Engineer: How does a nanobody grip a site that mixes aromatic rings and aliphatic side chains with acidic groups? The target is a glyoxalase/bleomycin resistance protein/dioxygenase from Nitrosopumilus.

Target sequence: MMIDEIEGMTVMVSDQQKALDFYTEKLGFESKLDTDVAGFRWIVVGPPNSKTVLSLADPVNVEKWSEKKSTKLDLKIGTPTGIWFFTKNIDETYHELQSKGVEITKPEKQVWGGIMCTVYDQDKNSFGLVGDSEQH

Starting nanobody: QVQLVESGGGLVQAGGSLRLSCAASGFTISNYIPAWYRQAPGKEREWVAAIFNDGDTKKYADSVKGRFTISRDNAKNTVYLQMNSLKPEDTAVYYCYVMGFREYWGQGTQVTVSA

Structure prediction before any mutation:
Amino acid sequence: MMIDEIEGMTVMVSDQQKALDFYTEKLGFESKLDTDVAGFRWIVVGPPNSKTVLSLADPVNVEKWSEKKSTKLDLKIGTPTGIWFFTKNIDETYHELQSKGVEITKPEKQVWGGIMCTVYDQDKNSFGLVGDSEQH
Amino acid sequence: QVQLVESGGGLVQAGGSLRLSCAASGFTISNYIPAWYRQAPGKEREWVAAIFNDGDTKKYADSVKGRFTISRDNAKNTVYLQMNSLKPEDTAVYYCYVMGFREYWGQGTQVTVSA
Repeated sequence: MMIDEIEGMTVMVSDQQKALDFYTEKLGFESKLDTDVAGFRWIVVGPPNSKTVLSLADPVNVEKWSEKKSTKLDLKIGTPTGIWFFTKNIDETYHELQSKGVEITKPEKQVWGGIMCTVYDQDKNSFGLVGDSEQH
Repeated sequence: QVQLVESGGGLVQAGGSLRLSCAASGFTISNYIPAWYRQAPGKEREWVAAIFNDGDTKKYADSVKGRFTISRDNAKNTVYLQMNSLKPEDTAVYYCYVMGFREYWGQGTQVTVSA
């Protein structure tokens, strides 16, 4: 098999500690890596059993890492990520996240057939949350 | 199998030099940010040097600036630490480390600097 897995995605955040707290305390992700090298903090989070992970990156640090200007990377914060999370029970997850103060839309059937919420993190980065529902 | 294997440690007199190597297998080291850490007996592990994926950006702890040089050879899948003007305070186990979406640690190599 040529490609074995999706390794991970990067989410740009304005404050890495606030993001770490949100993803672990509100979304129930685990801190997989949190290290400081030369003043650049590197944070990786993910659901407890997920192999695919998210890097929580500060765009200021990302710009400092790249001294070459051969390729521009769009380092915007607060935009749709294109990342979808899965949950076994979307109605229960919706209520749990809402009770924790997470900005989240109601579960709704989509034109492509799935049941989805949109979830926003502390910086207004948005994610799809898809899952099964007893009510739909 | 994923591994980082350090080599090049040993006993050296103060003022001497050593070159540590860290060979990666089971993954491509250029996809990660390599670093060296060290741990002296009874102390916490401390960062020594890192080389970033943008080519040649290198960072060092203040205690080793001007004496140590980190480098890499992507064709050999290997990271190096050239240690010059060694001091007894540099005595430690030196660990190769890489980070990205995942992290890997080597098993370490002993460096002992005698007065």

Analyst: It has to cover nonpolar surface while leaving polar groups with partners or water. All structures and binding effects here are computed, not measured. Numbering is sequential along each chain and follows no antibody scheme.

Engineer: What does M99→L do in CDR3?

Analyst: It is predicted to bind more tightly and becomes the reference, the design that later swaps build on. Leucine keeps methionine's contacts with target T35, V37 and W42 and adds target L33. Its branched, less flexible side chain probably fits this largely nonpolar patch better.

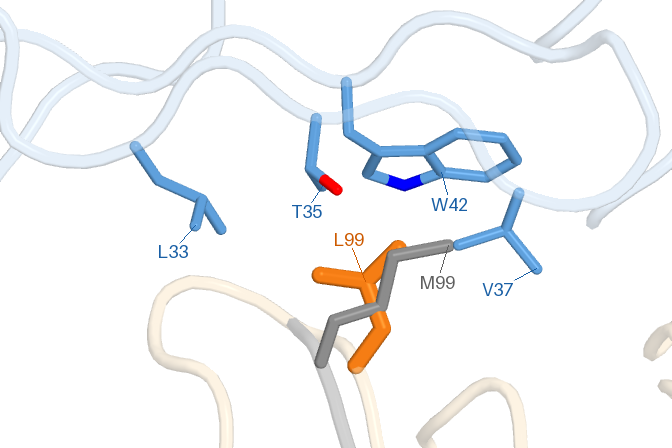
M99→L beside target L33, T35, V37 and W42, with the old side chain gray, the new orange and the target blue. Dashes in these pictures mark polar contacts in a single prediction; the text counts only contacts that most of the models share.

Engineer: And Y32→K + I33→W in CDR1?

Analyst: Computed binding goes up, and both are kept. Lysine replaces tyrosine's hydrogen bond to target E7 with a salt bridge. Isoleucine lies against target W42 and W65, whereas tryptophan meets F40 and W42. Charge pairing, aromatic packing or both could explain the gain.

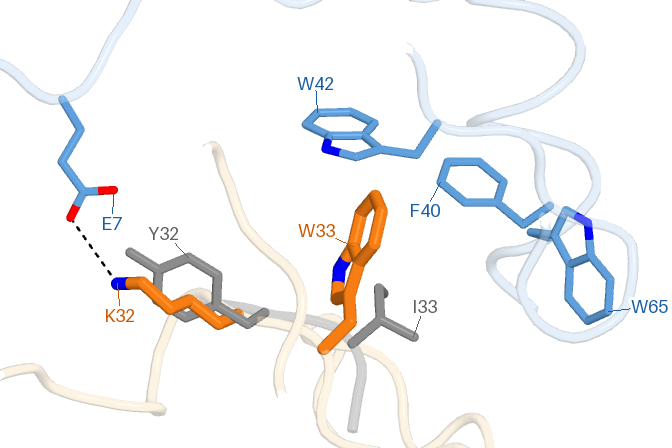
Y32→K + I33→W with target E7, F40, W42 and W65.

Engineer: What about F101→Y + R102→D in CDR3?

Analyst: This is a poorer predicted binder, so the reference stands. Tyrosine trades target M9 and S55 for W42 and V44. Aspartate gives up arginine's salt bridges to target E5 and E7 and may be repelled by those acids, though either swap could be responsible.

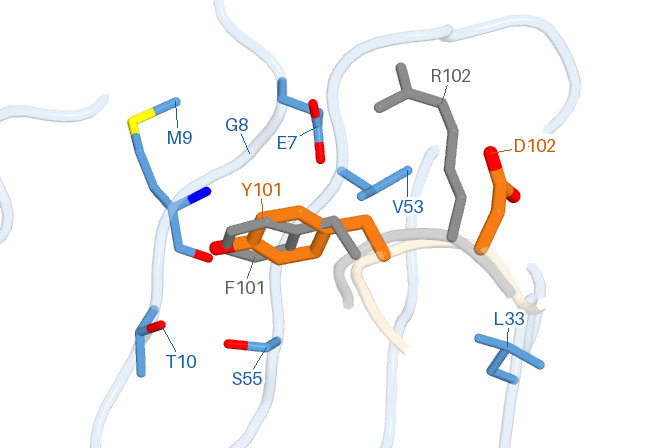
F101→Y + R102→D with target E7, M9, L33, V53 and S55.

Engineer: How does A50→P + D56→G + T57→I fare in CDR2?

Analyst: Computed binding goes down sharply, and none is kept. Isoleucine reaches target F40, but binder W33 loses that ring, and glycine removes a salt bridge to target K68. Position 50 only grazes the target either way, although proline there might distort the nanobody's strand.

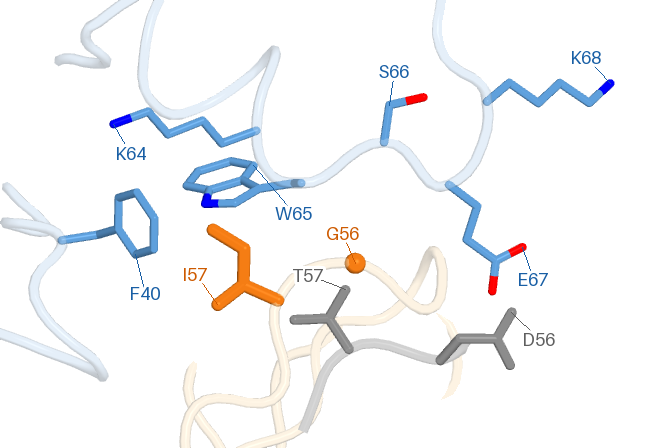
D56→G + T57→I with target F40, W65, E67 and K68.

Engineer: What comes of P34→L + R102→K?

Analyst: The pair is predicted to be beneficial and joins the reference. Position 34 in CDR1 has no lasting target contact before or after, and lysine in CDR3 loses arginine's salt bridges, as binder K32 loses its own. Binder W33 gains target V37, and binder F52 gains target A38. The loops may settle differently, but the swapped residues' contacts do not explain the gain.

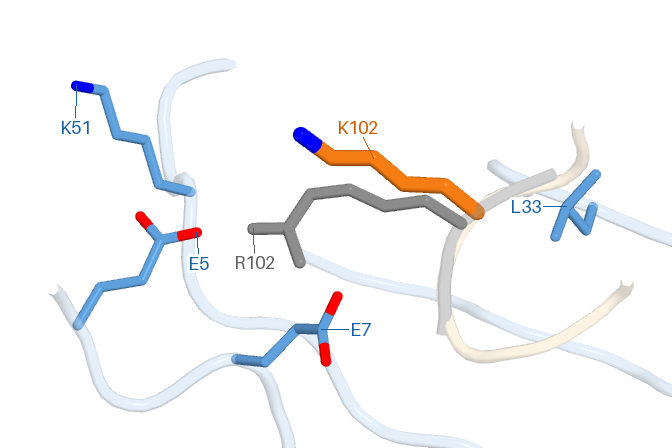
R102→K with target E5, E7, L33 and K51.

Engineer: And K32→H + T57→L + L99→A, across the three CDRs?

Analyst: That design is predicted to bind much more weakly and is dropped. Position 32 stays clear of the target, and leucine at 57 rests on target W65. Alanine at 99 keeps target W42 but loses T35, so an underfilled patch is one plausible cause.

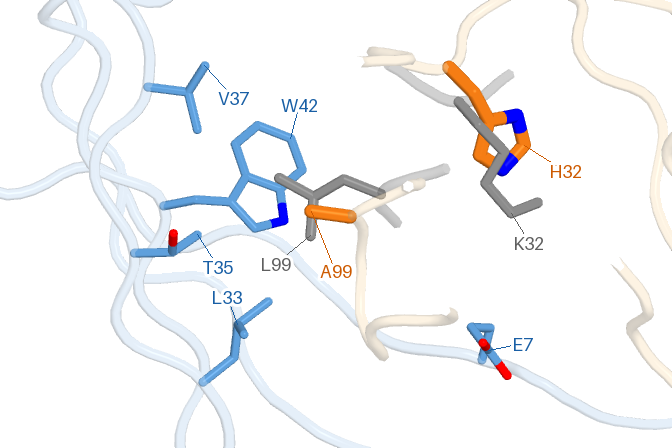
K32→H + L99→A with target E7, T35, V37 and W42.

Engineer: What happens with G55→N + D56→G + T57→I in CDR2?

Analyst: It is a better predicted binder and the new reference. This stretch previously just brushes the target. Now binder N55 and I57 form backbone-to-backbone hydrogen bonds with target E67 and W65, respectively, and isoleucine nestles against target F40, W65 and E67. Glycine may let the loop bend into place. Two of these swaps also accompany A50→P, which casts suspicion on that proline, although position 55 and the reference differ too.

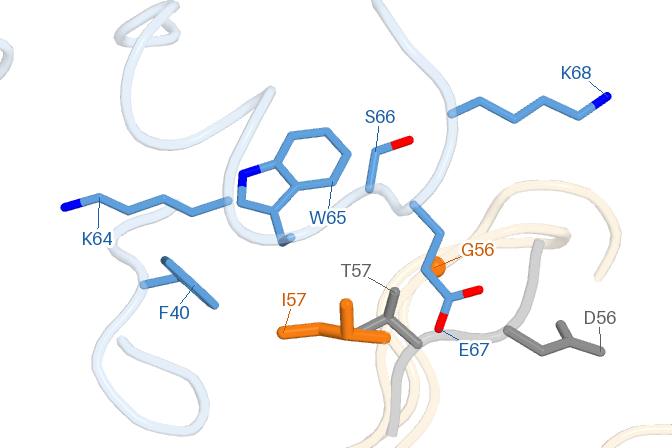
D56→G + T57→I with target F40, W65, S66 and E67.

Engineer: What does W33→I do alone?

Analyst: Computed binding goes down, so tryptophan stays in CDR1. It now spans target V37, F40, W42 and W65, while isoleucine reaches only V37 and F40. Binder I57 also loses its backbone bond to target W65, suggesting that the large ring supports neighboring contacts.

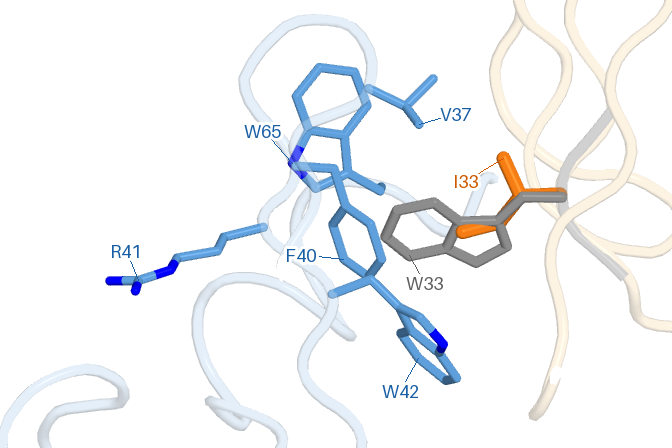
W33→I with target V37, F40, W42 and W65.

Engineer: And I57→V + F101→Y?

Analyst: This step is predicted to be deleterious and is set aside. The shorter valine keeps its backbone bond to target W65 but loses target F40 and E67. Tyrosine retains phenylalanine's contacts and adds a hydrogen bond to target T10. That bond may not repay the lost packing or the cost of stripping water from the hydroxyl.

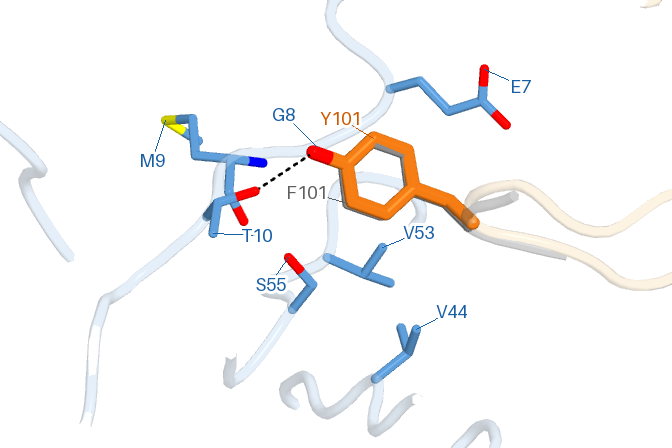
F101→Y with target E7, M9, T10, V53 and S55.

Engineer: How about W33→F?

Analyst: It is predicted to bind more weakly, leaving the reference unchanged. Phenylalanine meets the same target residues as tryptophan, but binder F52 shifts from target V37 and A38 toward W42, and binder N53 loses target W65. Ring size and shape seem to matter beyond aromatic character.

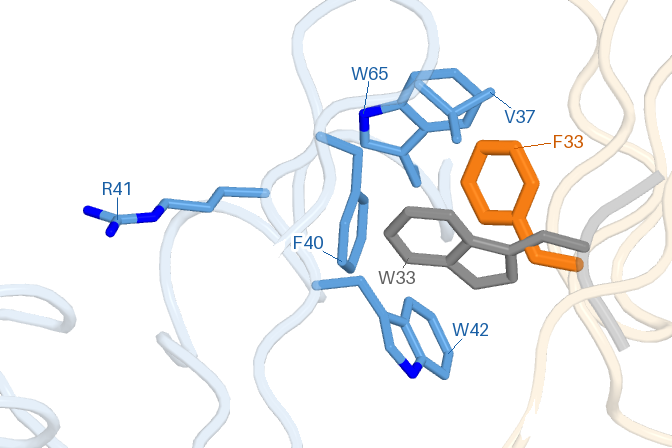
W33→F with target V37, F40, W42 and W65.

Engineer: What follows from W33→Y + F101→H?

Analyst: Computed binding goes down steeply, and the pair is discarded. The nanobody cannot be placed reliably, so its new contacts are unknown. Tyrosine offers the target's aromatic cluster a smaller ring, and histidine is more polar than the phenylalanine beside target M9 and V53. Either might weaken packing.

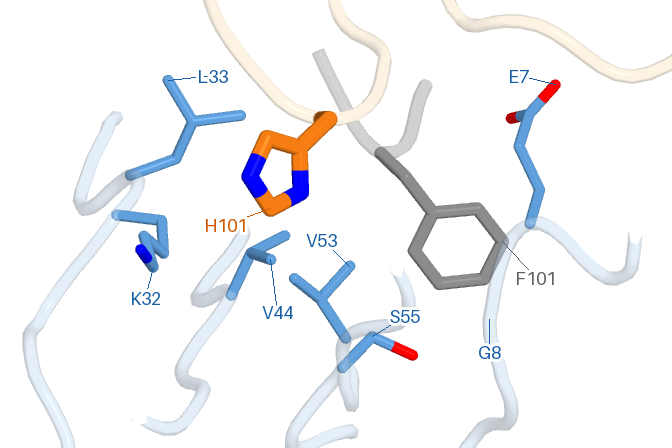
F101→H laid onto the reference's pose, with target E7, G8, V44, V53 and S55.

Engineer: And G56→R + L99→M?

Analyst: It is a far poorer predicted binder, so the reference holds. Arginine loses glycine's light contact with target W65, S66 and E67, while binder F52 and N53 lose packing. Methionine keeps target T35 and W42 and adds L33, yet the earlier single swap favors leucine. Losing glycine's backbone freedom may add to the cost.

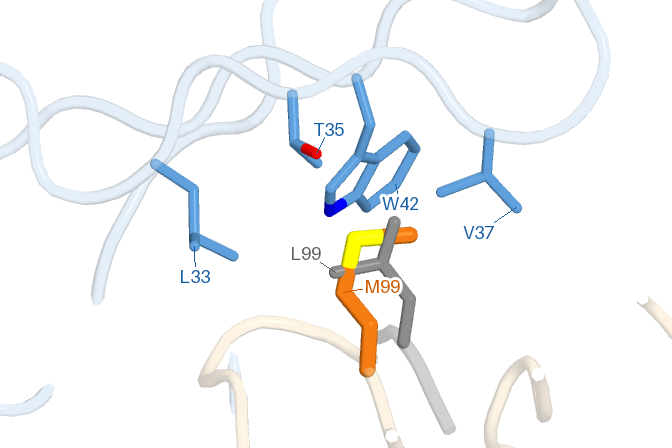
L99→M with target L33, T35, V37 and W42.

Engineer: What about L99→R + F101→I?

Analyst: The pair is predicted to be strongly deleterious and is not adopted. No trustworthy binding arrangement emerges. Arginine would bring charge to where leucine covers target T35 and W42, and isoleucine would remove the flat ring lying along target G8 and M9, but both explanations are conjecture.

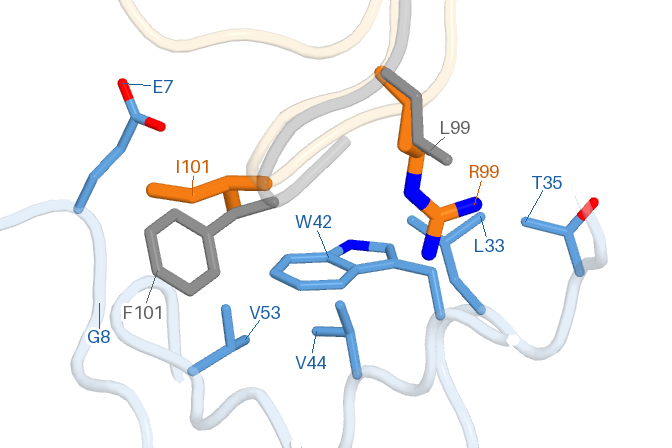
L99→R + F101→I laid onto the reference's pose, with target G8, T35, W42 and V53.

Engineer: How does W33→G + I57→L turn out?

Analyst: It is predicted to bind far more weakly, and neither swap is kept. Its placement is too uncertain to assign contacts. Glycine removes the whole ring from the target's aromatic cluster, plausibly the larger loss, while leucine changes the branching beside target F40 and W65.

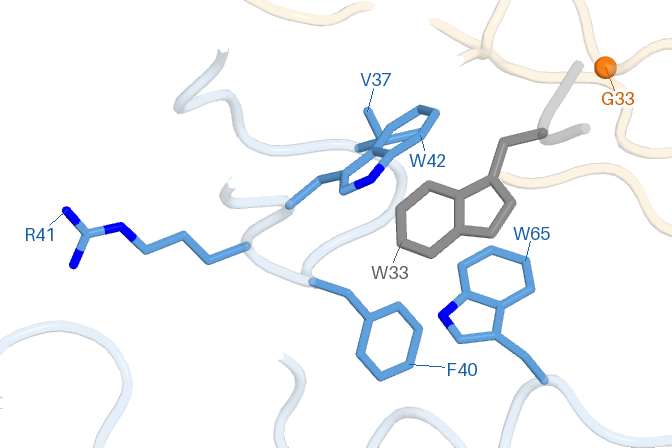
W33→G with target V37, F40, W42 and W65.

Engineer: And G100→D in CDR3?

Analyst: Computed binding goes down a long way, so glycine stays. Its backbone hydrogen bond to target W42 disappears, and aspartate only skims that residue. Binder W33 and N53 also lose target W65. There is probably little room here for a side chain, particularly a charged one.

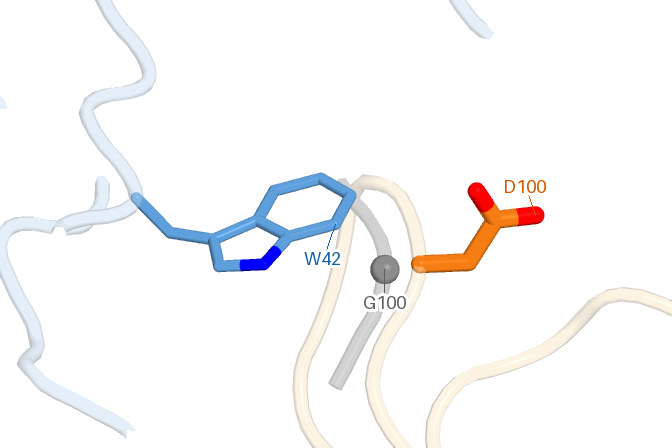
G100→D beside target W42.

Engineer: Which design is best overall?

Analyst: The one carrying Y32→K + I33→W + P34→L + G55→N + D56→G + T57→I + M99→L + R102→K. It is predicted to bind far more tightly than the start, with a confidently modelled interface.

Final sequence: QVQLVESGGGLVQAGGSLRLSCAASGFTISNKWLAWYRQAPGKEREWVAAIFNDNGIKKYADSVKGRFTISRDNAKNTVYLQMNSLKPEDTAVYYCYVLGFKEYWGQGTQVTVSA

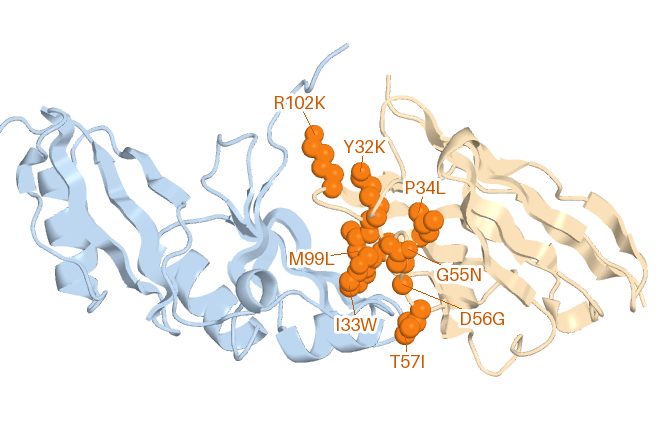
The final complex, with the target pale blue, the binder pale orange and side chains that differ from the start as orange spheres.

Engineer: So what does this target want from a binder?

Analyst: The predictions favor well-fitted nonpolar side chains supported by backbone hydrogen bonds. Single swaps give the clearest evidence: tryptophan at binder 33 across target V37, F40, W42 and W65, leucine at binder 99 against target T35 and W42, and glycine at binder 100 bonding to target W42.

Combined swaps suggest keeping binder N55, G56 and I57 alongside target W65 and E67, and binder F101 against target M9 and V53. Binder W47, F52 and K59 also cover target A38, though no step varies them.

The predictions disfavor smaller residues at binder 33 and aspartate at 100. Less certainly, they argue against alanine or arginine at 99, more polar rings at 101, proline at 50 and arginine at 56. Salt bridges to target E5 and E7 appear dispensable, since the best predicted binder does without them.